Interviewer: The target is a DUF2190 family protein from Alphaproteobacteria: MRNYVQHGNIVDLTAPLAGVVSGEGFLTGDLFGVAATDASAGQKVSTYLEGVFNLPKVTGAGLIEGQKVFWDATAKKVTASDTGNTLIGHAVETAAAAAVSVAVRLAR

The starting nanobody, numbered sequentially, is: QVQLVESGGGLVQAGGSLRLSCAASGSDFIILAMGWYRQAPGKERELVAAIVSDGRTTYADSVKGRFTISRDNAKNTVYLQMNSLKPEDTAVYYCNFELTVFFGGRSRYGDYWGKGTPVTVSS

Here is the predicted structure of the unmutated complex.
């Protein structure tokens, strides 16, 4: 394939103005990923676009295994609410309303 | 619809100062972060300074001690005070806001950019 560049499961993206720490989810425009390393604002950071990650979750509502989940960029947390939030994939476990994290399979 | 308007650029002698400003207006939004990038002819765009909603700041090494980023949250405005300017600071300066914009009961996270304001520093 002459137009093939790379697998696309990990790409270098520009860290947001707040920076990122390793394992943190973040958005580059509409693209969600998990930082492989720490990076300061404007630096390139190796970013996982695929995989299953434990991510922080909004408390007060449960999630059901297989449910679509969204990223609240203001709270930096996974939520069931699509209002104001970017689709990032699916919960791969049921999480109680009080749970502070959830395993998420990132949307391809 | 969000609009970003930069101002304050221009021509200045080396050693001089300029103050850039950038105001966001339009739709209802929350500001997550604001920053300044610059691009000189033939070079890639580079981060100059950033300020996040909690007040933390970041500066490029080349401008530390000379440039100061600040904000006025009531005016949705970010500033860049540029002191001790050098010919190497000559570039087009772009403001950048990371916003959550609200519309029709929905919202969207996004990066928003100004059109750029030229700064020329002469010897």
């Amino acid at each position: 394939m002459r137009n093939y560049v790379q697998h696309g499961n990990i790409v270098d993206l520009t860290a947001p103005l707040a920076g990122v720490v390793s394992g943190e989810g973040f958005l580059t425009g509409d693209l969600f990923g998990v930082a492989a390393t720490d990076a300061s604002a404007g630096q390139k950071v190796s970013t996982y676009l695929e995989g299953v990650f434990n991510l922080p979750k909004v408390t007060g509502a449960g999630l059901i295994e297989g449910q679509k989940v969204f990223w609240d960029a203001t709270a930096k947390k996974v939520t069931a609410s699509d209002t104001g939030n970017t689709l990032i994939g699916h919960a791969v476990e049921t999480a109680a309303a009080a749970a502070v994290s959830v395993a998420v399979r990132l949307a391809r | 619809q969000v609009q970003l308007v930069e101002s304050g650029g221009g021509l200045v002698q080396a050693g001089g100062s300029l103050r850039l400003s950038c105001a966001a207006s339009g739709s209802d939004f929350i500001i997550l972060a604001m920053g300044w990038y610059r691009q000189a002819p033939g070079k890639e765009r580079e981060l100059v300074a950033a300020i996040v909603s909690d007040g933390r700041t970041t500066y490029a090494d080349s401008v530390k001690g000379r440039f100061t980023i600040s904000r006025d949250n009531a005016k949705n405005t970010v500033y860049l005070q540029m002191n001790s300017l050098k010919p190497e600071d000559t570039a087009v300066y772009y403001c950048n806001f990371e916003l959550t914009v609200f519309f029709g009961g929905r919202s969207r996270y996004g990066d928003y950019w100004g059109k750029g304001t030229p700064v020329t520093v002469s010897s």

Every structure and binding outcome here is a computational prediction, not a measurement.

Which direction does binding move with the binder mutations L32Y+R56M?

Designer: Downward, by prediction. Neither the starting design nor the variant docks reliably, so contacts can't explain why. The start remains our reference, the best design so far.

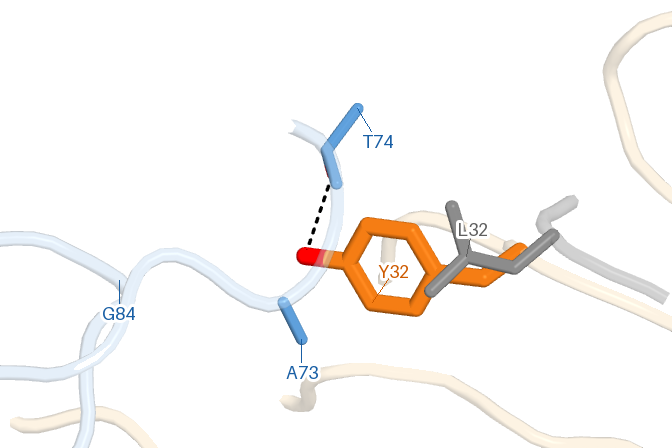
L32Y near target Ala73, Thr74 and Gly84, with the old side chain gray, the new one orange and target residues blue. Each close-up shows one of several predicted models, with close polar atoms joined by dashes; only those that persist from model to model count as bonds in the text.

Interviewer: Is R56H+T100V, in CDR2 and CDR3, tolerated without loss of affinity?

Designer: No, predicted affinity is lost. There is still no dependable placement to interpret, and the pair is dropped.

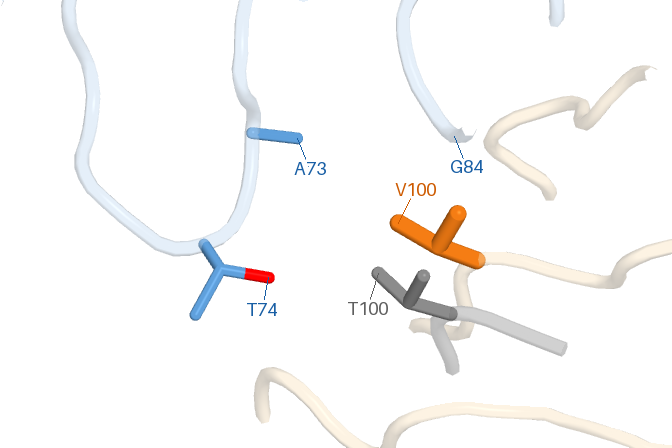
T100V with target Ala73, Thr74 and Gly84.

Interviewer: If R56Y+Y109M were made in those same loops, would binding suffer?

Designer: Yes, modelled binding suffers, with the pose still uncertain. Each replacement of binder Arg56 comes with another mutation, so we can't blame that position.

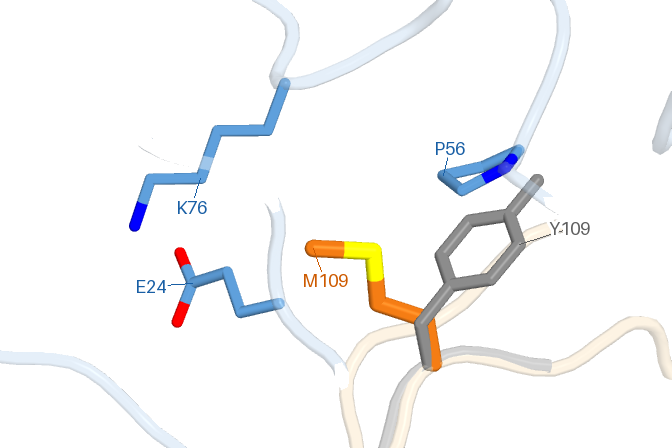
Y109M with target Glu24, Pro56 and Lys76, the old binder overlaid on the new pose.

Interviewer: Would G35F+R108W, adding aromatics to CDR1 and CDR3, make the binder better?

Designer: Probably not; the prediction looks worse. Neither ring has a partner we can identify with confidence.

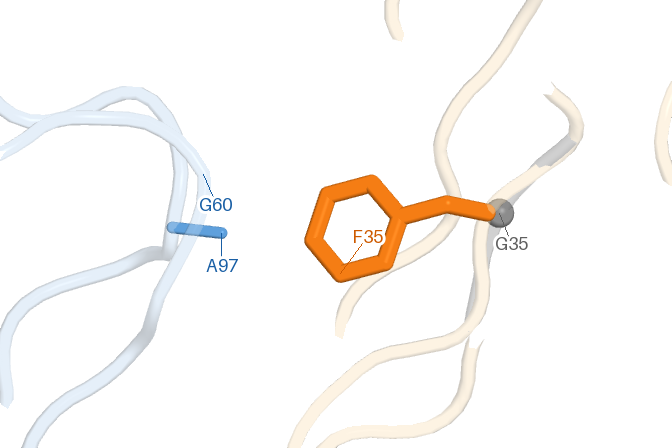
G35F with target Gly60 and Ala97, the old binder overlaid on the new pose.

Interviewer: How does E98R+R108H, both in CDR3, change affinity?

Designer: It is expected to lower it. The loop's charges are rearranged, but without a settled pose the cause is unclear.

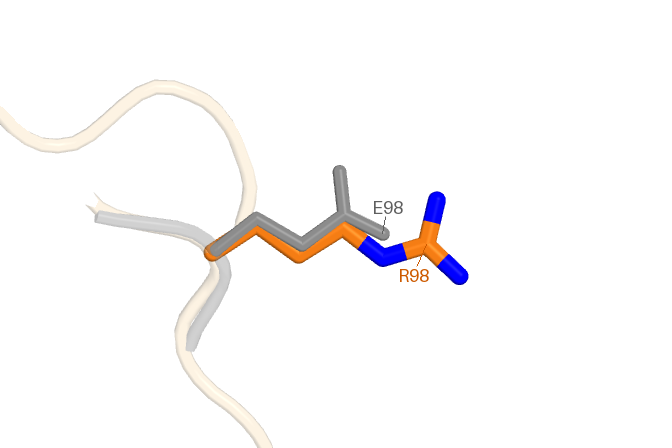
E98R, the old binder overlaid on the new pose, with no target residue near enough to draw.

Interviewer: Is A50Y, in CDR2, an upgrade?

Designer: No, a predicted downgrade. The position may prefer a small side chain, though no trustworthy contacts confirm that. The start is still the reference.

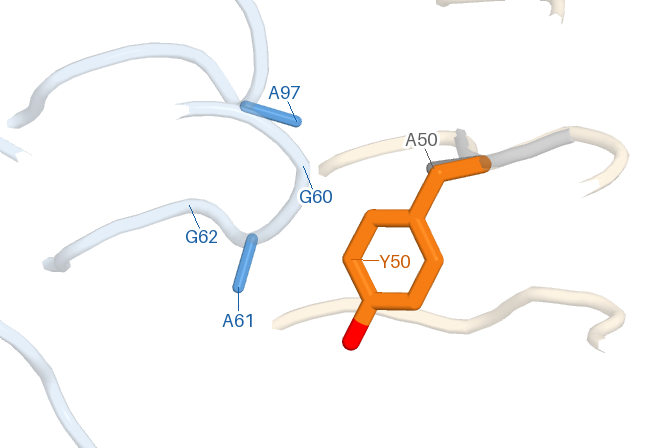
A50Y with target Gly60, Ala61, Gly62 and Ala97, the old binder overlaid on the new pose.

Interviewer: Which direction does binding move with A33D, at a CDR1 alanine with no established partner?

Designer: Upward, in the prediction, and this becomes the reference. The binder now has a credible pose, with its Asp33 against target Leu17. A carboxylate is no obvious match for leucine, so that contact alone doesn't explain the gain.

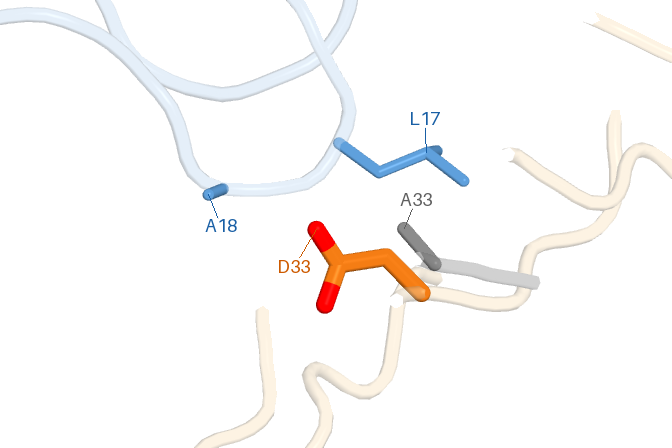
A33D with target Leu17 and Ala18.

Interviewer: Binder Gly35 grazes target Leu17, and binder Ser107 grazes target Gly84. Is G35V+S107D tolerated?

Designer: No, computed affinity falls sharply, and the pose becomes uncertain again. Valine may crowd the target leucine, or the added charge may be unwelcome; this step can't separate them.

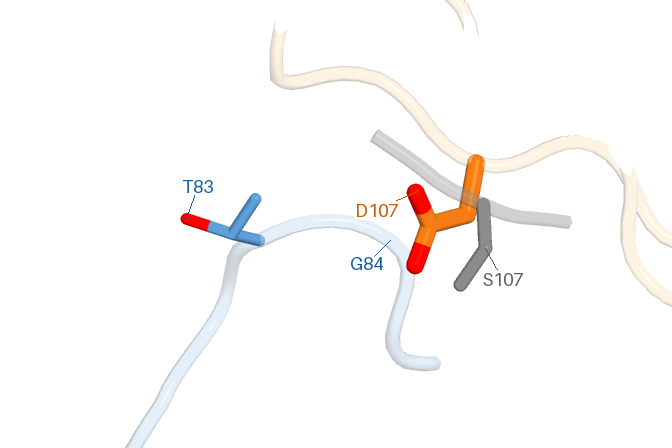
S107D with target Thr83 and Gly84.

Interviewer: Binder Glu98 rests against target Pro16 and Leu17 and hydrogen-bonds to that leucine's backbone. Would binding suffer with E98I?

Designer: Yes, predicted binding suffers badly, and the variant has no reliable placement. Isoleucine offers hydrophobic surface, but its side chain can't hydrogen-bond, which suggests the glutamate's bond helps anchor the binder. Glu98 stays.

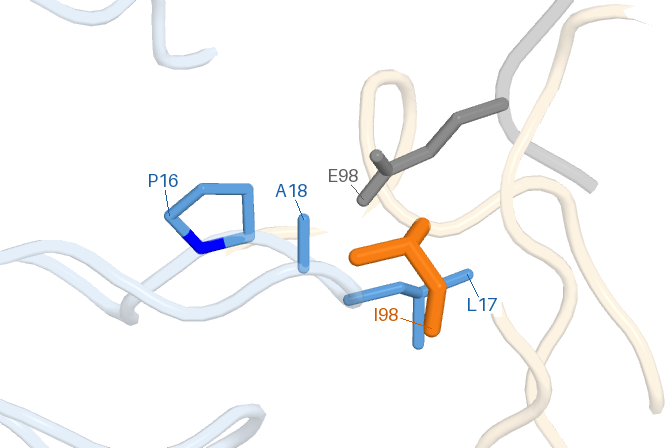
E98I with target Pro16, Leu17 and Ala18, the variant overlaid on the earlier pose.

Interviewer: In CDR3, Arg108 forms a salt bridge with target Asp30, while Asp111 makes no lasting target contact. Would R108K+D111S make the binder better?

Designer: Probably, yes; the prediction improves, and both mutations join the reference. Lys108 keeps the salt bridge, and Ser111 still has no steady partner. Lysine may fit better, or removing a negative charge may help, but the contacts don't tell us which.

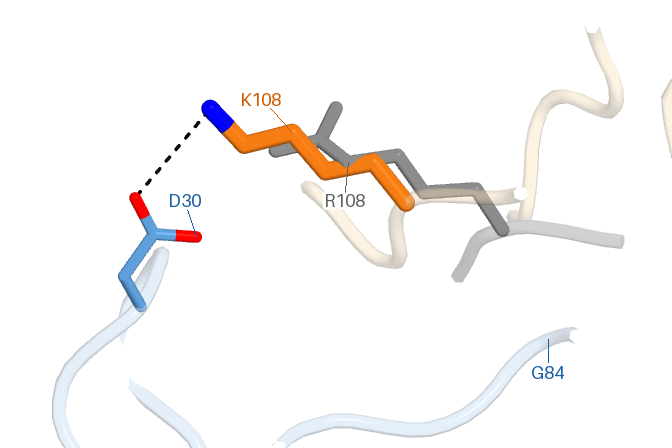
R108K with target Asp30 and Gly84.

Interviewer: Binder Leu32 only brushes target Ala73 and Thr74, and binder Ser107 skims target Thr83, Gly84 and Asn85. How does L32H+S107H change affinity?

Designer: It raises predicted affinity greatly, giving a new reference. His32 lies against target Ala73 and hydrogen-bonds to both the backbone and side chain of target Thr74. His107 sits on target Gly84 and bonds to the backbone of target Asn85.

Elsewhere in the binder, Asp33 gains a salt bridge with target Lys76, Tyr37 meets target Leu17, and Ser53 bonds to target Thr74's backbone. Histidine combines a flat ring with hydrogen-bonding nitrogens, which plausibly suits loops with exposed backbone. Neither mutation can be credited alone.

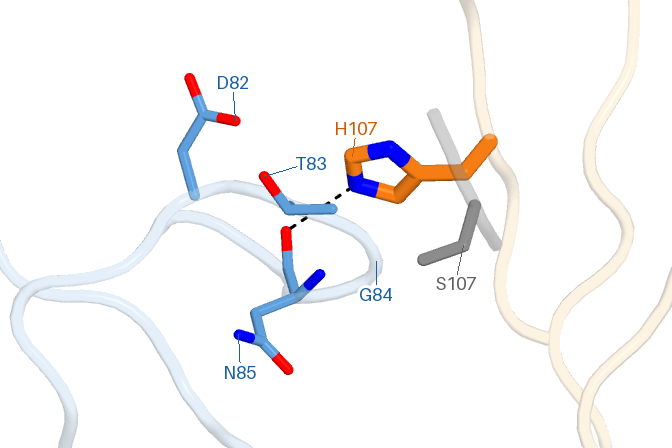
S107H with target Asp82, Thr83, Gly84 and Asn85.

Interviewer: Binder Lys108 pairs with target Asp30. Is K108I an upgrade?

Designer: No, a large predicted downgrade. Ile108 makes no persistent target contact, probably because a short hydrocarbon side chain offers nothing to an aspartate. The lysine stays.

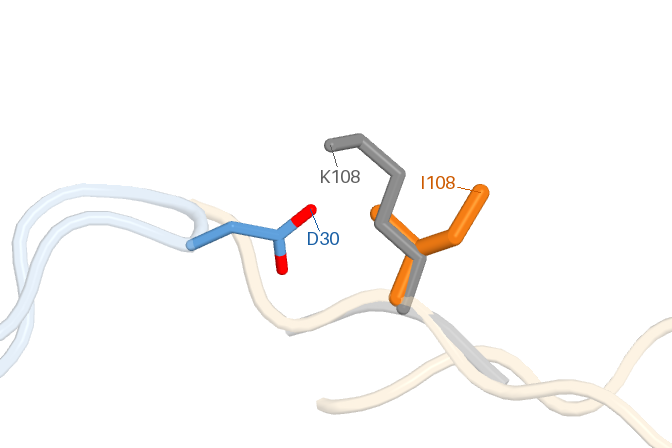
K108I with target Asp30.

Interviewer: Binder Ser53 bonds to target Thr74's backbone, and binder Tyr109 covers target Leu27, Gly29 and Ala73. Which direction does binding move with S53G+Y109H?

Designer: Steeply downward, as modelled. Gly53 loses the bond and hardly reaches the threonine. His109 keeps target Leu27 and Gly29 and adds hydrogen bonds to target Gly29 and Asp30, but leaves Ala73.

Binder His32 gains packing against target Thr74, yet binder Glu98 loses target Pro16, and binder Lys108 loses its salt bridge. The new contacts apparently don't repay those losses, though either mutation could be responsible.

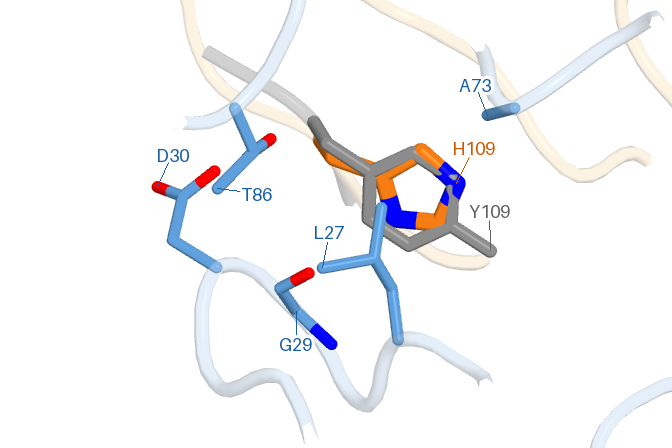
Y109H with target Leu27, Gly29, Asp30, Ala73 and Thr86.

Interviewer: Binder His32 holds target Ala73 and Thr74, while binder Asp33 engages target Leu17 and Lys76. Is H32D+D33A tolerated?

Designer: No, much predicted affinity is lost. Asp32 finds no stable partner, and Ala33 keeps the leucine contact without the salt bridge. The pose shifts: binder Thr100 gains a hydrogen bond to target Thr74, but binder Ser53 and His107 lose their bonds to the target backbone, and binder Phe102 leaves target Gly84. An acid one position over seemingly can't stand in for the pair.

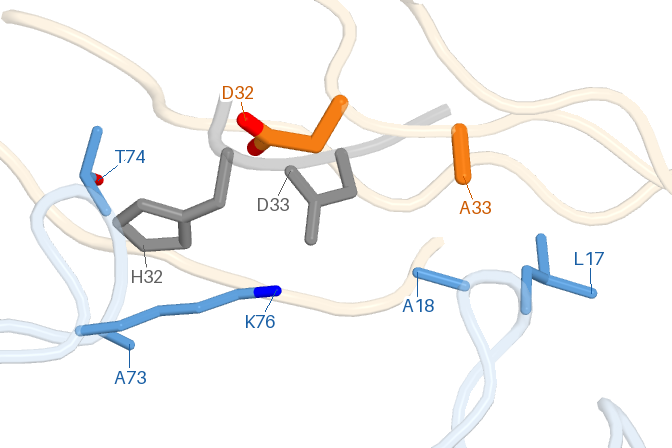
H32D+D33A with target Leu17, Ala18, Ala73, Thr74 and Lys76.

Interviewer: Binder Gly35 still makes only glancing contact with target Leu17. If G35M were made, would binding suffer?

Designer: Yes, severely in the prediction, and the binder no longer docks convincingly. Phenylalanine and valine there also appeared in poorer designs, but this step isolates the position. Glycine probably leaves room that the target leucine or neighbouring binder side chains need.

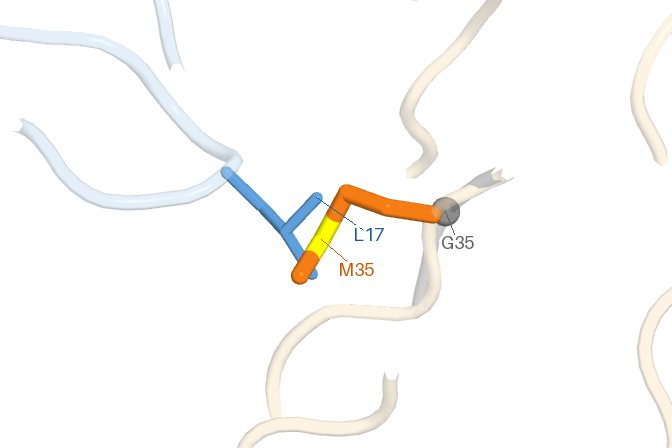
G35M with target Leu17, the variant overlaid on the earlier pose.

Interviewer: Asp28, in CDR1, has no regular target partner, and binder Lys108 bridges to target Asp30. Would D28I+K108R make the binder better?

Designer: Probably not; predicted binding looks about unchanged, so the reference stands. Ile28 finds no partner either, and Arg108 only just reaches target Asp30. Meanwhile binder His107 gains a bond to target Asp82's backbone and rests against target Thr83. Those gains may offset the lost bridge, or a positive charge near the aspartate may be enough.

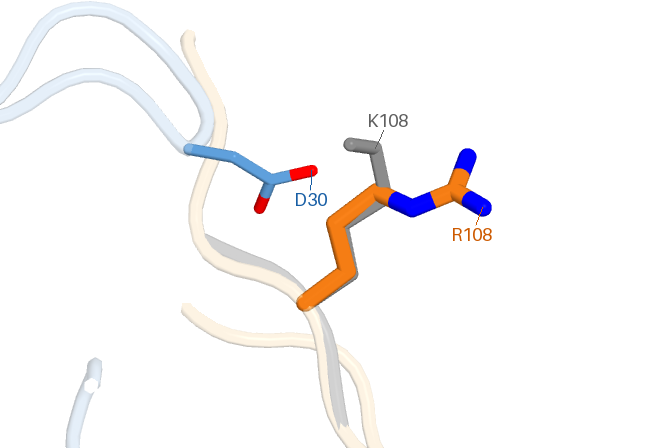
K108R with target Asp30.

Interviewer: Which design comes out best overall?

Designer: The one carrying L32H+A33D+S107H+R108K+D111S. It is predicted to bind far better than the start, with a confidently modelled interface: QVQLVESGGGLVQAGGSLRLSCAASGSDFIIHDMGWYRQAPGKERELVAAIVSDGRTTYADSVKGRFTISRDNAKNTVYLQMNSLKPEDTAVYYCNFELTVFFGGRHKYGSYWGKGTPVTVSS

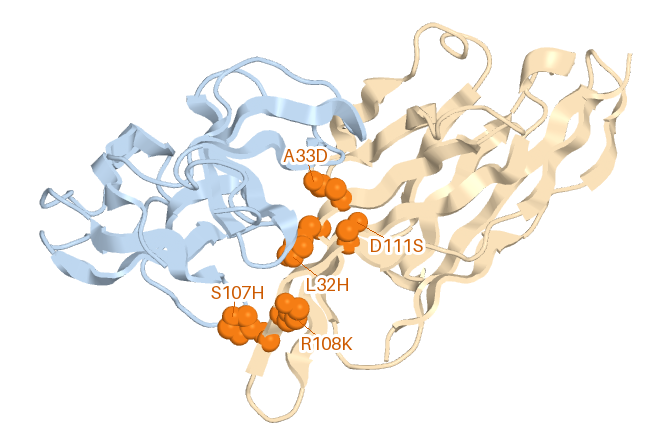
The final complex, with the target pale blue, the binder pale orange and side chains that differ from the start as orange spheres.

Interviewer: What does this target want from a binder?

Designer: The predictions favor surrounding target Leu17 with binder Asp33, Tyr37, Ala50 and Glu98, with the glutamate bonding to its backbone. Binder Leu47 adds packing against target Ala41, while binder Val52 and Arg56 engage target Ala18.

For the other target loops, they favor hydrogen-bonding side chains: binder His32 and Ser53 at target Thr74, and binder His107 at target Gly84 and Asn85, supported by binder Phe102. The ring of binder Tyr109 covers target Leu27, Gly29 and Ala73. They also favor complementary charges, with an acid at binder position 33 facing target Lys76 and a base at binder position 108 facing target Asp30.

In the binder, they argue against enlarging Gly35, putting hydrophobic residues at 98 or 108, and replacing His32 with Asp33, or Ser53 with Tyr109, together in the paired mutations tried. Bulk at position 50 also looks unfavorable, though that evidence comes from designs with uncertain poses.